# Reshaping a minibinder against Transportin-2-like

The surface covered by this binder lies on the helices and adjoining loops of a Transportin-2-like protein from Percomorphaceae fish, where leucines and isoleucines sit among positively charged arginines. The binder was a 64-residue miniprotein that met it with two helices. All structures and outcomes here came from evaluating computer models, and none was measured.

Target sequence: MEWQPDEQGLQQVLQLLKDSQSPNTVTQRAVQQKLEQLNQFPDFNNYLIFVLTRLKTEDEPTRSLSGLILKNNVKAHYQNFPPTVADFIKQECLNNIGDPSPLIRATIGDLIRSHSLPCVLVCLRLI

Starting binder: SPEQEERIDIYISQIADLVADIRELKRRAKKASGEERRKLEGEAEFLRRMLNKVIRELEEEAEQ

Predicted structure:
């Protein structure tokens, strides 16, 4: 069975991503503290990829930001991701590499590239 | 090396664009019929062969 978000969890992640785009300094500090907390949970990365690839009606800046945060997490922590999380991210990248939005396509490309080179090759062979 | 990394970025960008173009051609082909449909399907097949070639080139680059 494919991973599915909890709806309340998804709404919390979406609100965090939107607050992250606020110019307000107090909001930015609160967002940073929340991101530091959430980055400790591997399932947070499942939410990030879901927003990027599945919420096609969500505004593109929010979707792209989700991918950027995920890219940073992959660069920093990929070796510690549970196999199920790592596999979901790779599958979503593969399935959505040809997104019709140039911004989302570029974001997914960057995310693929942030993986280790052996992982990139495995992913791209499945296309 | 910085040159290898740049080439890899270009390959990934080419792969992404080819996949997007193939999907659009297939979408248009489903709405078309007769000769137009065959033309669109032929174009998609040509791009699939190019996609496979770019993937092979990336694999070769990565092995260096």

Each round applied one or two swaps to the running best, initially the starting binder, and compared the result with it.

## Round 1: Glu59→Phe

Glu59, on the binder's second helix, lay against the target's Arg125 and formed a salt bridge with it. Under the Glu59→Phe variant, interaction with the target was predicted to be strongly disfavored. No reliable pose emerged, and the swap was dropped. A bulky, nonpolar ring probably made a poor neighbor for the charged arginine.

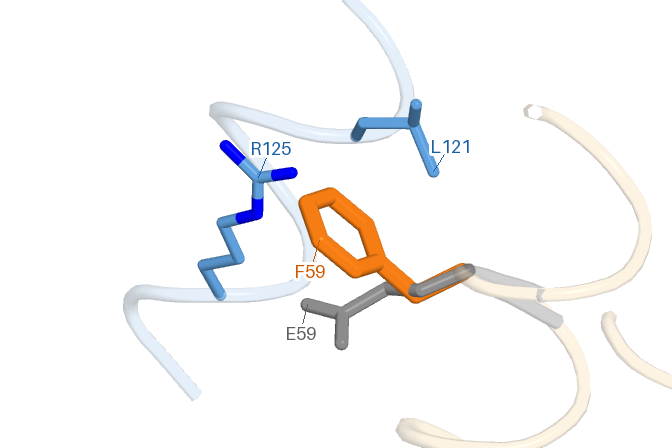
Glu59→Phe laid onto the earlier pose, with the old side chain in gray, the new one in orange and the target's Leu121 and Arg125 in blue. Throughout, dashed lines are the polar contacts of just the one model drawn; the discussion ignores those that don't recur across predictions.

## Round 2: Ser13→Met and Glu45→Arg

Neither Ser13, on the binder's first helix, nor Glu45, on its second, had a lasting target contact. Our calculations indicated that the pair of swaps favored complex formation, and both entered the running best. Met13 rested on the target's Ala106, Arg45 stayed unengaged, and the binder's Ile8 gained contact with the target's Arg113. Methionine may have covered a nonpolar spot beyond serine's reach, but neither swap was tested alone.

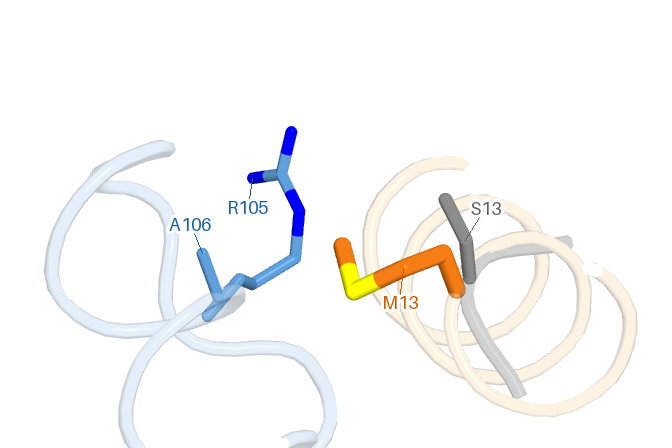
Ser13→Met beside the target's Arg105 and Ala106.

## Round 3: Leu58→Tyr

Leu58, on the second helix, leaned on the target's Leu121. Leu58→Tyr weakened predicted binding and was discarded. Tyrosine reached both Pro118 and Leu121, and the binder's Ile55 met the target's Leu124 and Arg125. Meanwhile, binder Glu59 traded its packing against Arg125 for Val122, and binder Ala62 left Leu117. The larger ring seemingly shifted the helix into a less suitable fit.

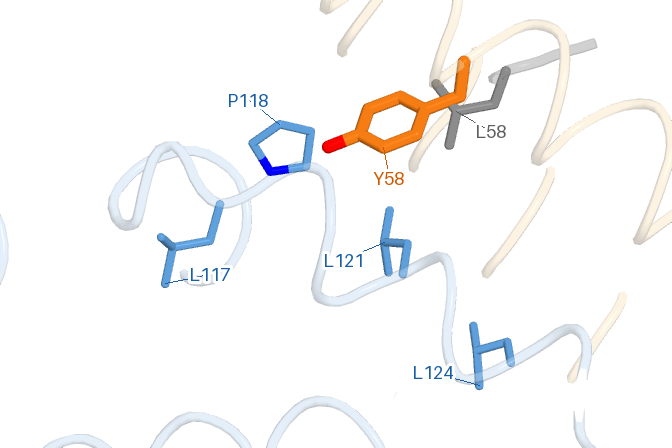
Leu58→Tyr with the target's Leu117, Pro118, Leu121 and Leu124.

## Round 4: Ile8→Tyr

Ile8, on the first helix, touched the target's Arg113 and Leu117. With tyrosine there, the modelled interaction was disfavored, so isoleucine stayed. The ring had the same two partners, leaving no clear explanation in the contacts.

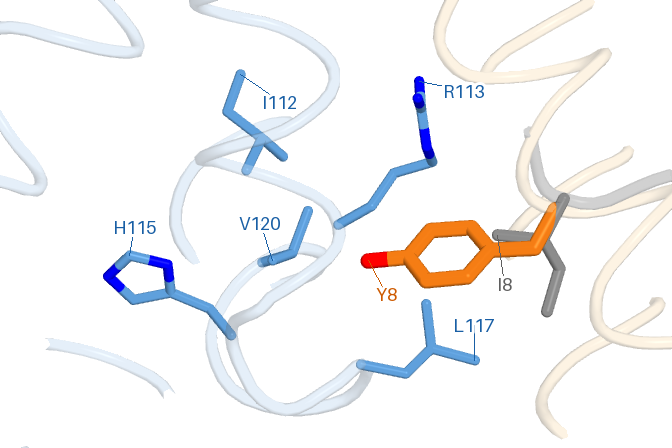
Ile8→Tyr among the target's Ile112, Arg113, His115, Leu117 and Val120.

## Round 5: Ile15→Phe

Ile15, on the first helix, only grazed the target's Ile97, Leu124 and Ile127. The calculations indicated that Ile15→Phe disfavored complex formation, and it was rejected. Phenylalanine pressed more fully against all three, so extra hydrophobic contact was not enough. Perhaps the rigid ring crowded the space.

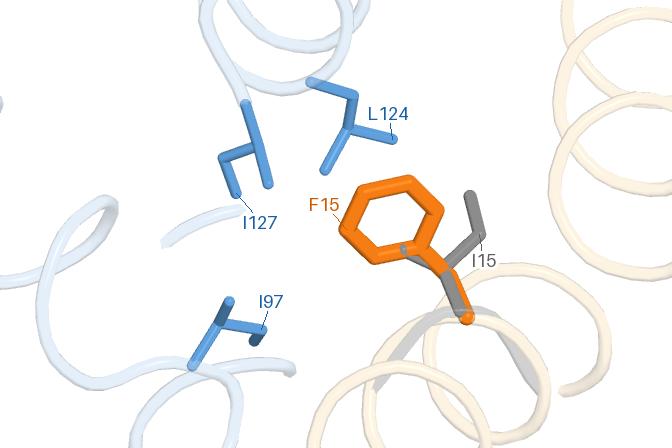
Ile15→Phe facing the target's Ile97, Leu124 and Ile127.

## Round 6: Glu43→Lys

Glu43, on the second helix, had no persistent partner on the target. Glu43→Lys strengthened predicted binding and joined the running best. Lysine found no partner either, so the contacts did not explain the gain. Reversing the charge may have altered interactions within the binder.

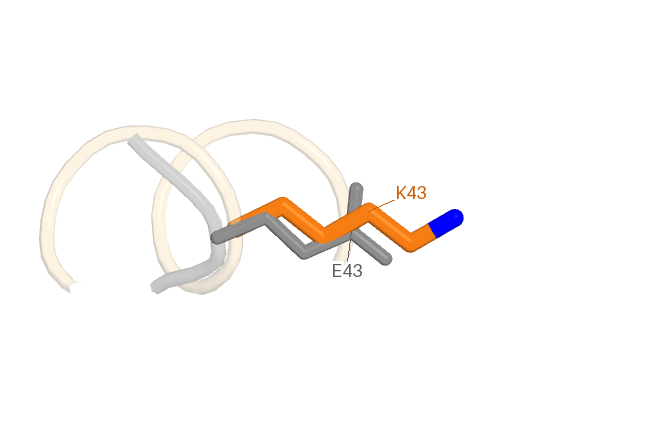
Glu43→Lys, with no target residue close enough to be drawn.

## Round 7: Arg48→Tyr and Glu59→Met

On the second helix, Arg48 hydrogen-bonded to the backbone of the target's Ile127, while Glu59 paired with Arg125. Under this double variant, the computed interaction was heavily disfavored, and neither swap was kept. Tyr48 merely brushed Arg125 and Ile127, Met59 held no stable contact, and binder Ala62 lost the target's Leu117 and Leu121. Removing two polar contacts may have loosened the helix, though each swap's share remained unknown.

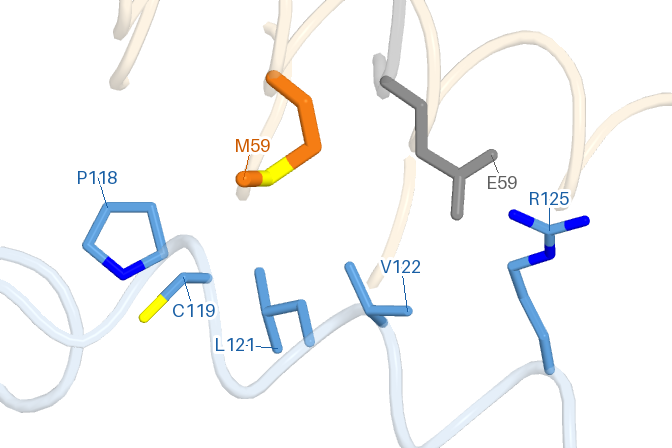
Glu59→Met near the target's Pro118, Cys119, Leu121, Val122 and Arg125.

## Round 8: Arg23→Asn

Arg23, on the first helix, donated a hydrogen bond to the backbone of the target's Asn95. Our calculations indicated that Arg23→Asn favored complex formation, and it was carried forward. Asparagine only skimmed the target's Gly98, and a salt bridge between binder Glu5 and target Arg113 disappeared. These losses did not account for the gain, although a shorter, uncharged residue may have sat more easily beside the loop.

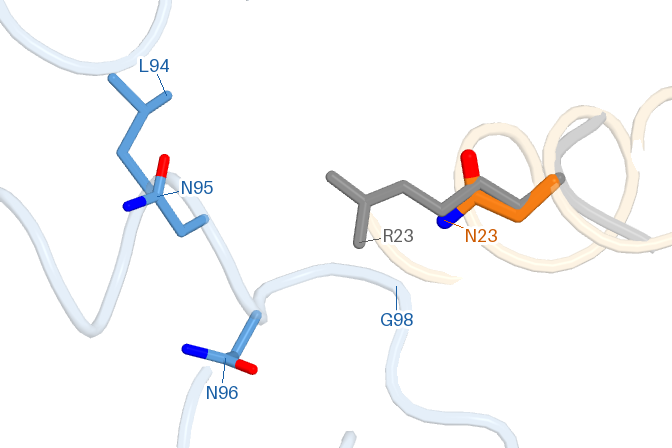
Arg23→Asn beside the target's Leu94, Asn95, Asn96 and Gly98.

## Round 9: Asp9→Gly

Asp9, on the first helix, lay against the target's Arg113 in a salt bridge. Asp9→Gly strengthened binding in the model and became part of the running best. Glycine hardly met Arg113, which now paired with the binder's Glu6. Glycine usually destabilizes helices, but here removing the side chain may have given the arginine room to settle.

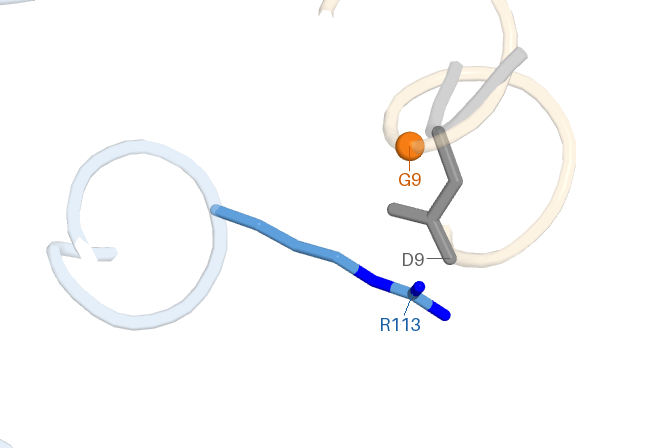
Asp9→Gly next to the target's Arg113.

## Round 10: Glu6→Lys

Glu6, on the first helix, held that new salt bridge to the target's Arg113. Under the Glu6→Lys variant, the predicted interaction was essentially unaffected, and the running best stood. Lysine made no regular target contact. The bridge was apparently dispensable, as ion pairs exposed to water often are.

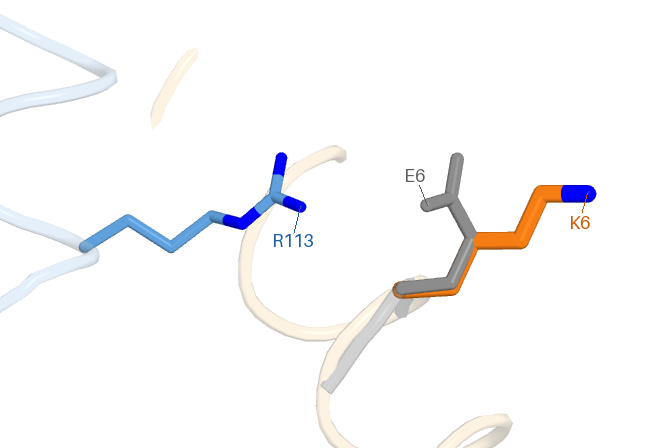
Glu6→Lys near the target's Arg113.

## Round 11: Glu5→Phe

Glu5, early in the first helix, made only glancing contact with the target's Arg113. The calculations indicated that Glu5→Phe was roughly neutral toward complex formation, so it was not adopted. Phe5 lay against Arg113 and made a backbone hydrogen bond to it. Contacts at this edge of the interface seemed to add little.

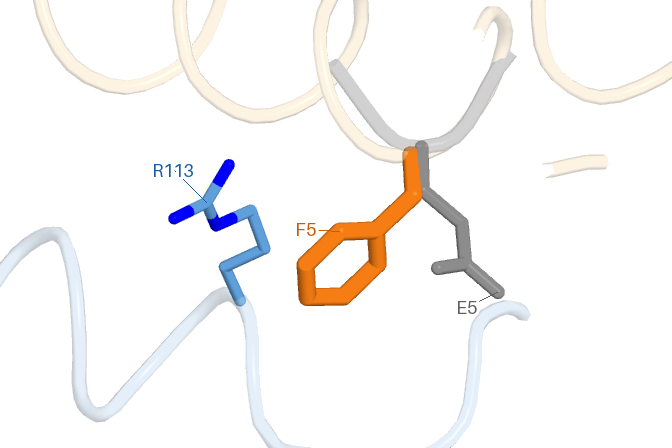
Glu5→Phe alongside the target's Arg113.

## Round 12: Ile12→Thr and Glu59→Asp

Ile12, on the first helix, nestled against the target's Gly109, Ile112 and Arg113, while Glu59, on the second, bridged to Arg125. Together the swaps weakened predicted binding, and both were dropped. Thr12 retained only Arg113, Asp59 preserved the contacts with Arg125, and binder Glu6 lost its salt bridge. Reduced hydrophobic packing at position 12 was a plausible cause, but the swaps were not separated.

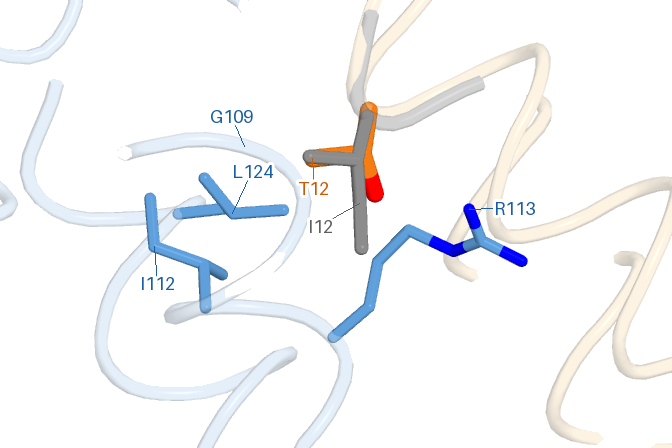
Ile12→Thr with the target's Gly109, Ile112, Arg113 and Leu124.

## Round 13: Ala62→Val

Ala62, near the end of the second helix, touched the target's Leu121. With valine there, the modelled interaction was about the same, and alanine remained. Valine reached Leu117 as well, perhaps offsetting that contact with its poorer helix-forming tendency.

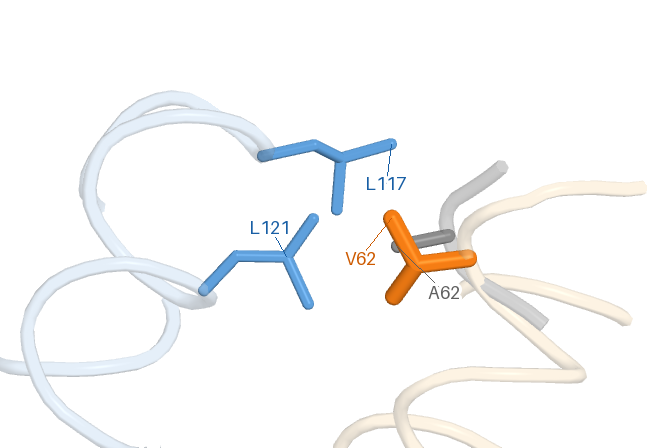
Ala62→Val beside the target's Leu117 and Leu121.

## Round 14: Ala16→Tyr

Ala16, midway along the first helix, sat against the target's Ile97 and Arg105. Our calculations indicated that Ala16→Tyr severely disfavored complex formation, and it was discarded. The variant could not be placed on the target with confidence. Most likely, a space that suited a methyl group could not hold an aromatic ring.

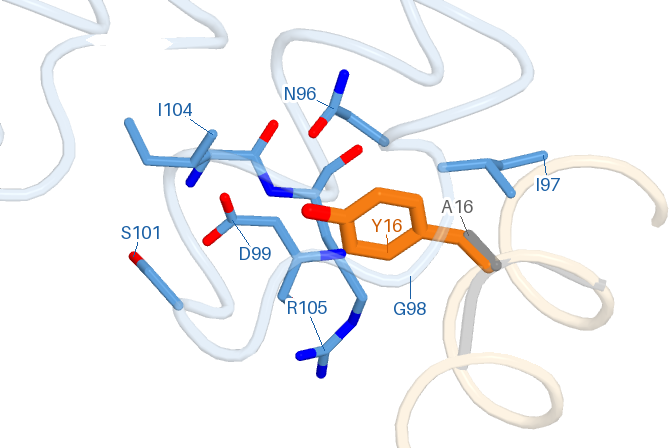
Ala16→Tyr laid onto the earlier pose, among the target's Asn96, Ile97, Gly98, Asp99, Ser101, Ile104 and Arg105.

## Round 15: Glu59→Gln

Glu59, on the second helix, still formed its salt bridge with the target's Arg125. Glu59→Gln left predicted binding nearly unchanged and was not retained. Glutamine only lightly touched Leu121 and Arg125. Set beside the phenylalanine result, this suggested that a polar side chain of modest size mattered more than the charge itself.

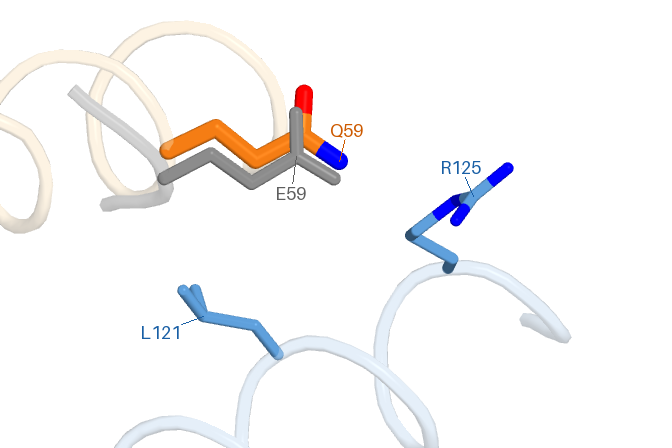
Glu59→Gln near the target's Leu121 and Arg125.

## Round 16: Asn23→His

Asn23, on the first helix, just reached the target's Gly98. Under the Asn23→His variant, the computed interaction was little affected, so asparagine stayed. Histidine made the same faint contact, suggesting that either mostly uncharged, polar residue could serve.

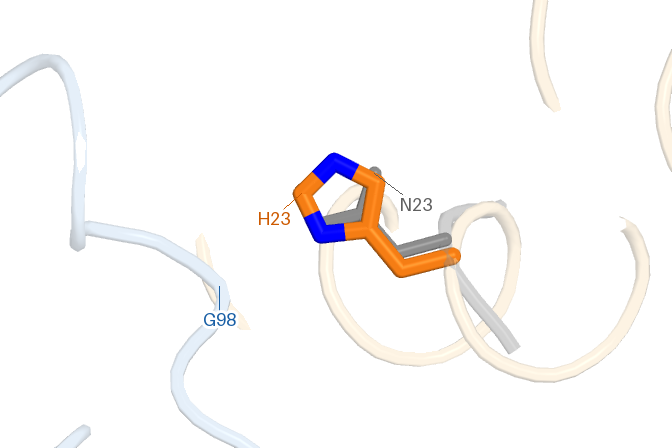
Asn23→His next to the target's Gly98.

## The resulting design

The best design overall carried Asp9→Gly, Ser13→Met, Arg23→Asn, Glu43→Lys and Glu45→Arg. It was predicted to bind far better than the starting binder, with a confidently modelled interface.

Final binder: SPEQEERIGIYIMQIADLVADINELKRRAKKASGEERRKLEGKARFLRRMLNKVIRELEEEAEQ

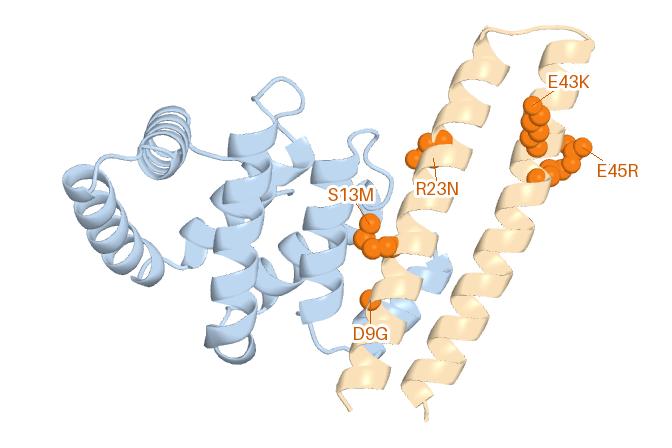
The whole final complex, with the target in pale blue, the binder in pale orange and the side chains that differ from the start as orange spheres.

## What this target wants from a binder

The predictions favored a close-fitting, mostly nonpolar face on the binder's first helix. Ile12 covered the target's Gly109, Ile112 and Arg113, Met13 reached Ala106, and a small Ala16 fitted against Ile97 and Arg105. Binder Val19 and Ala20 lay along the loop at target Gly98, and binder Asp17 paired with Arg105, though these three were never varied.

On the second helix, the models favored Leu58 and a small residue at 62 against the target's Leu124 and Leu121, with glutamate or glutamine at 59 facing Arg125. Binder Arg48 bonded to the backbone of Ile127, but its own contribution was not isolated. Elsewhere in the binder, the predictions preferred glycine at 9, asparagine or histidine at 23, and lysine at 43.

The clearest thing to avoid was aromatic bulk within the interface, which weakened predicted binding at binder positions 8, 15 and 58, and drastically so at 16 and 59. Fit appeared to matter more than added contacts or salt bridges to the target's Arg113.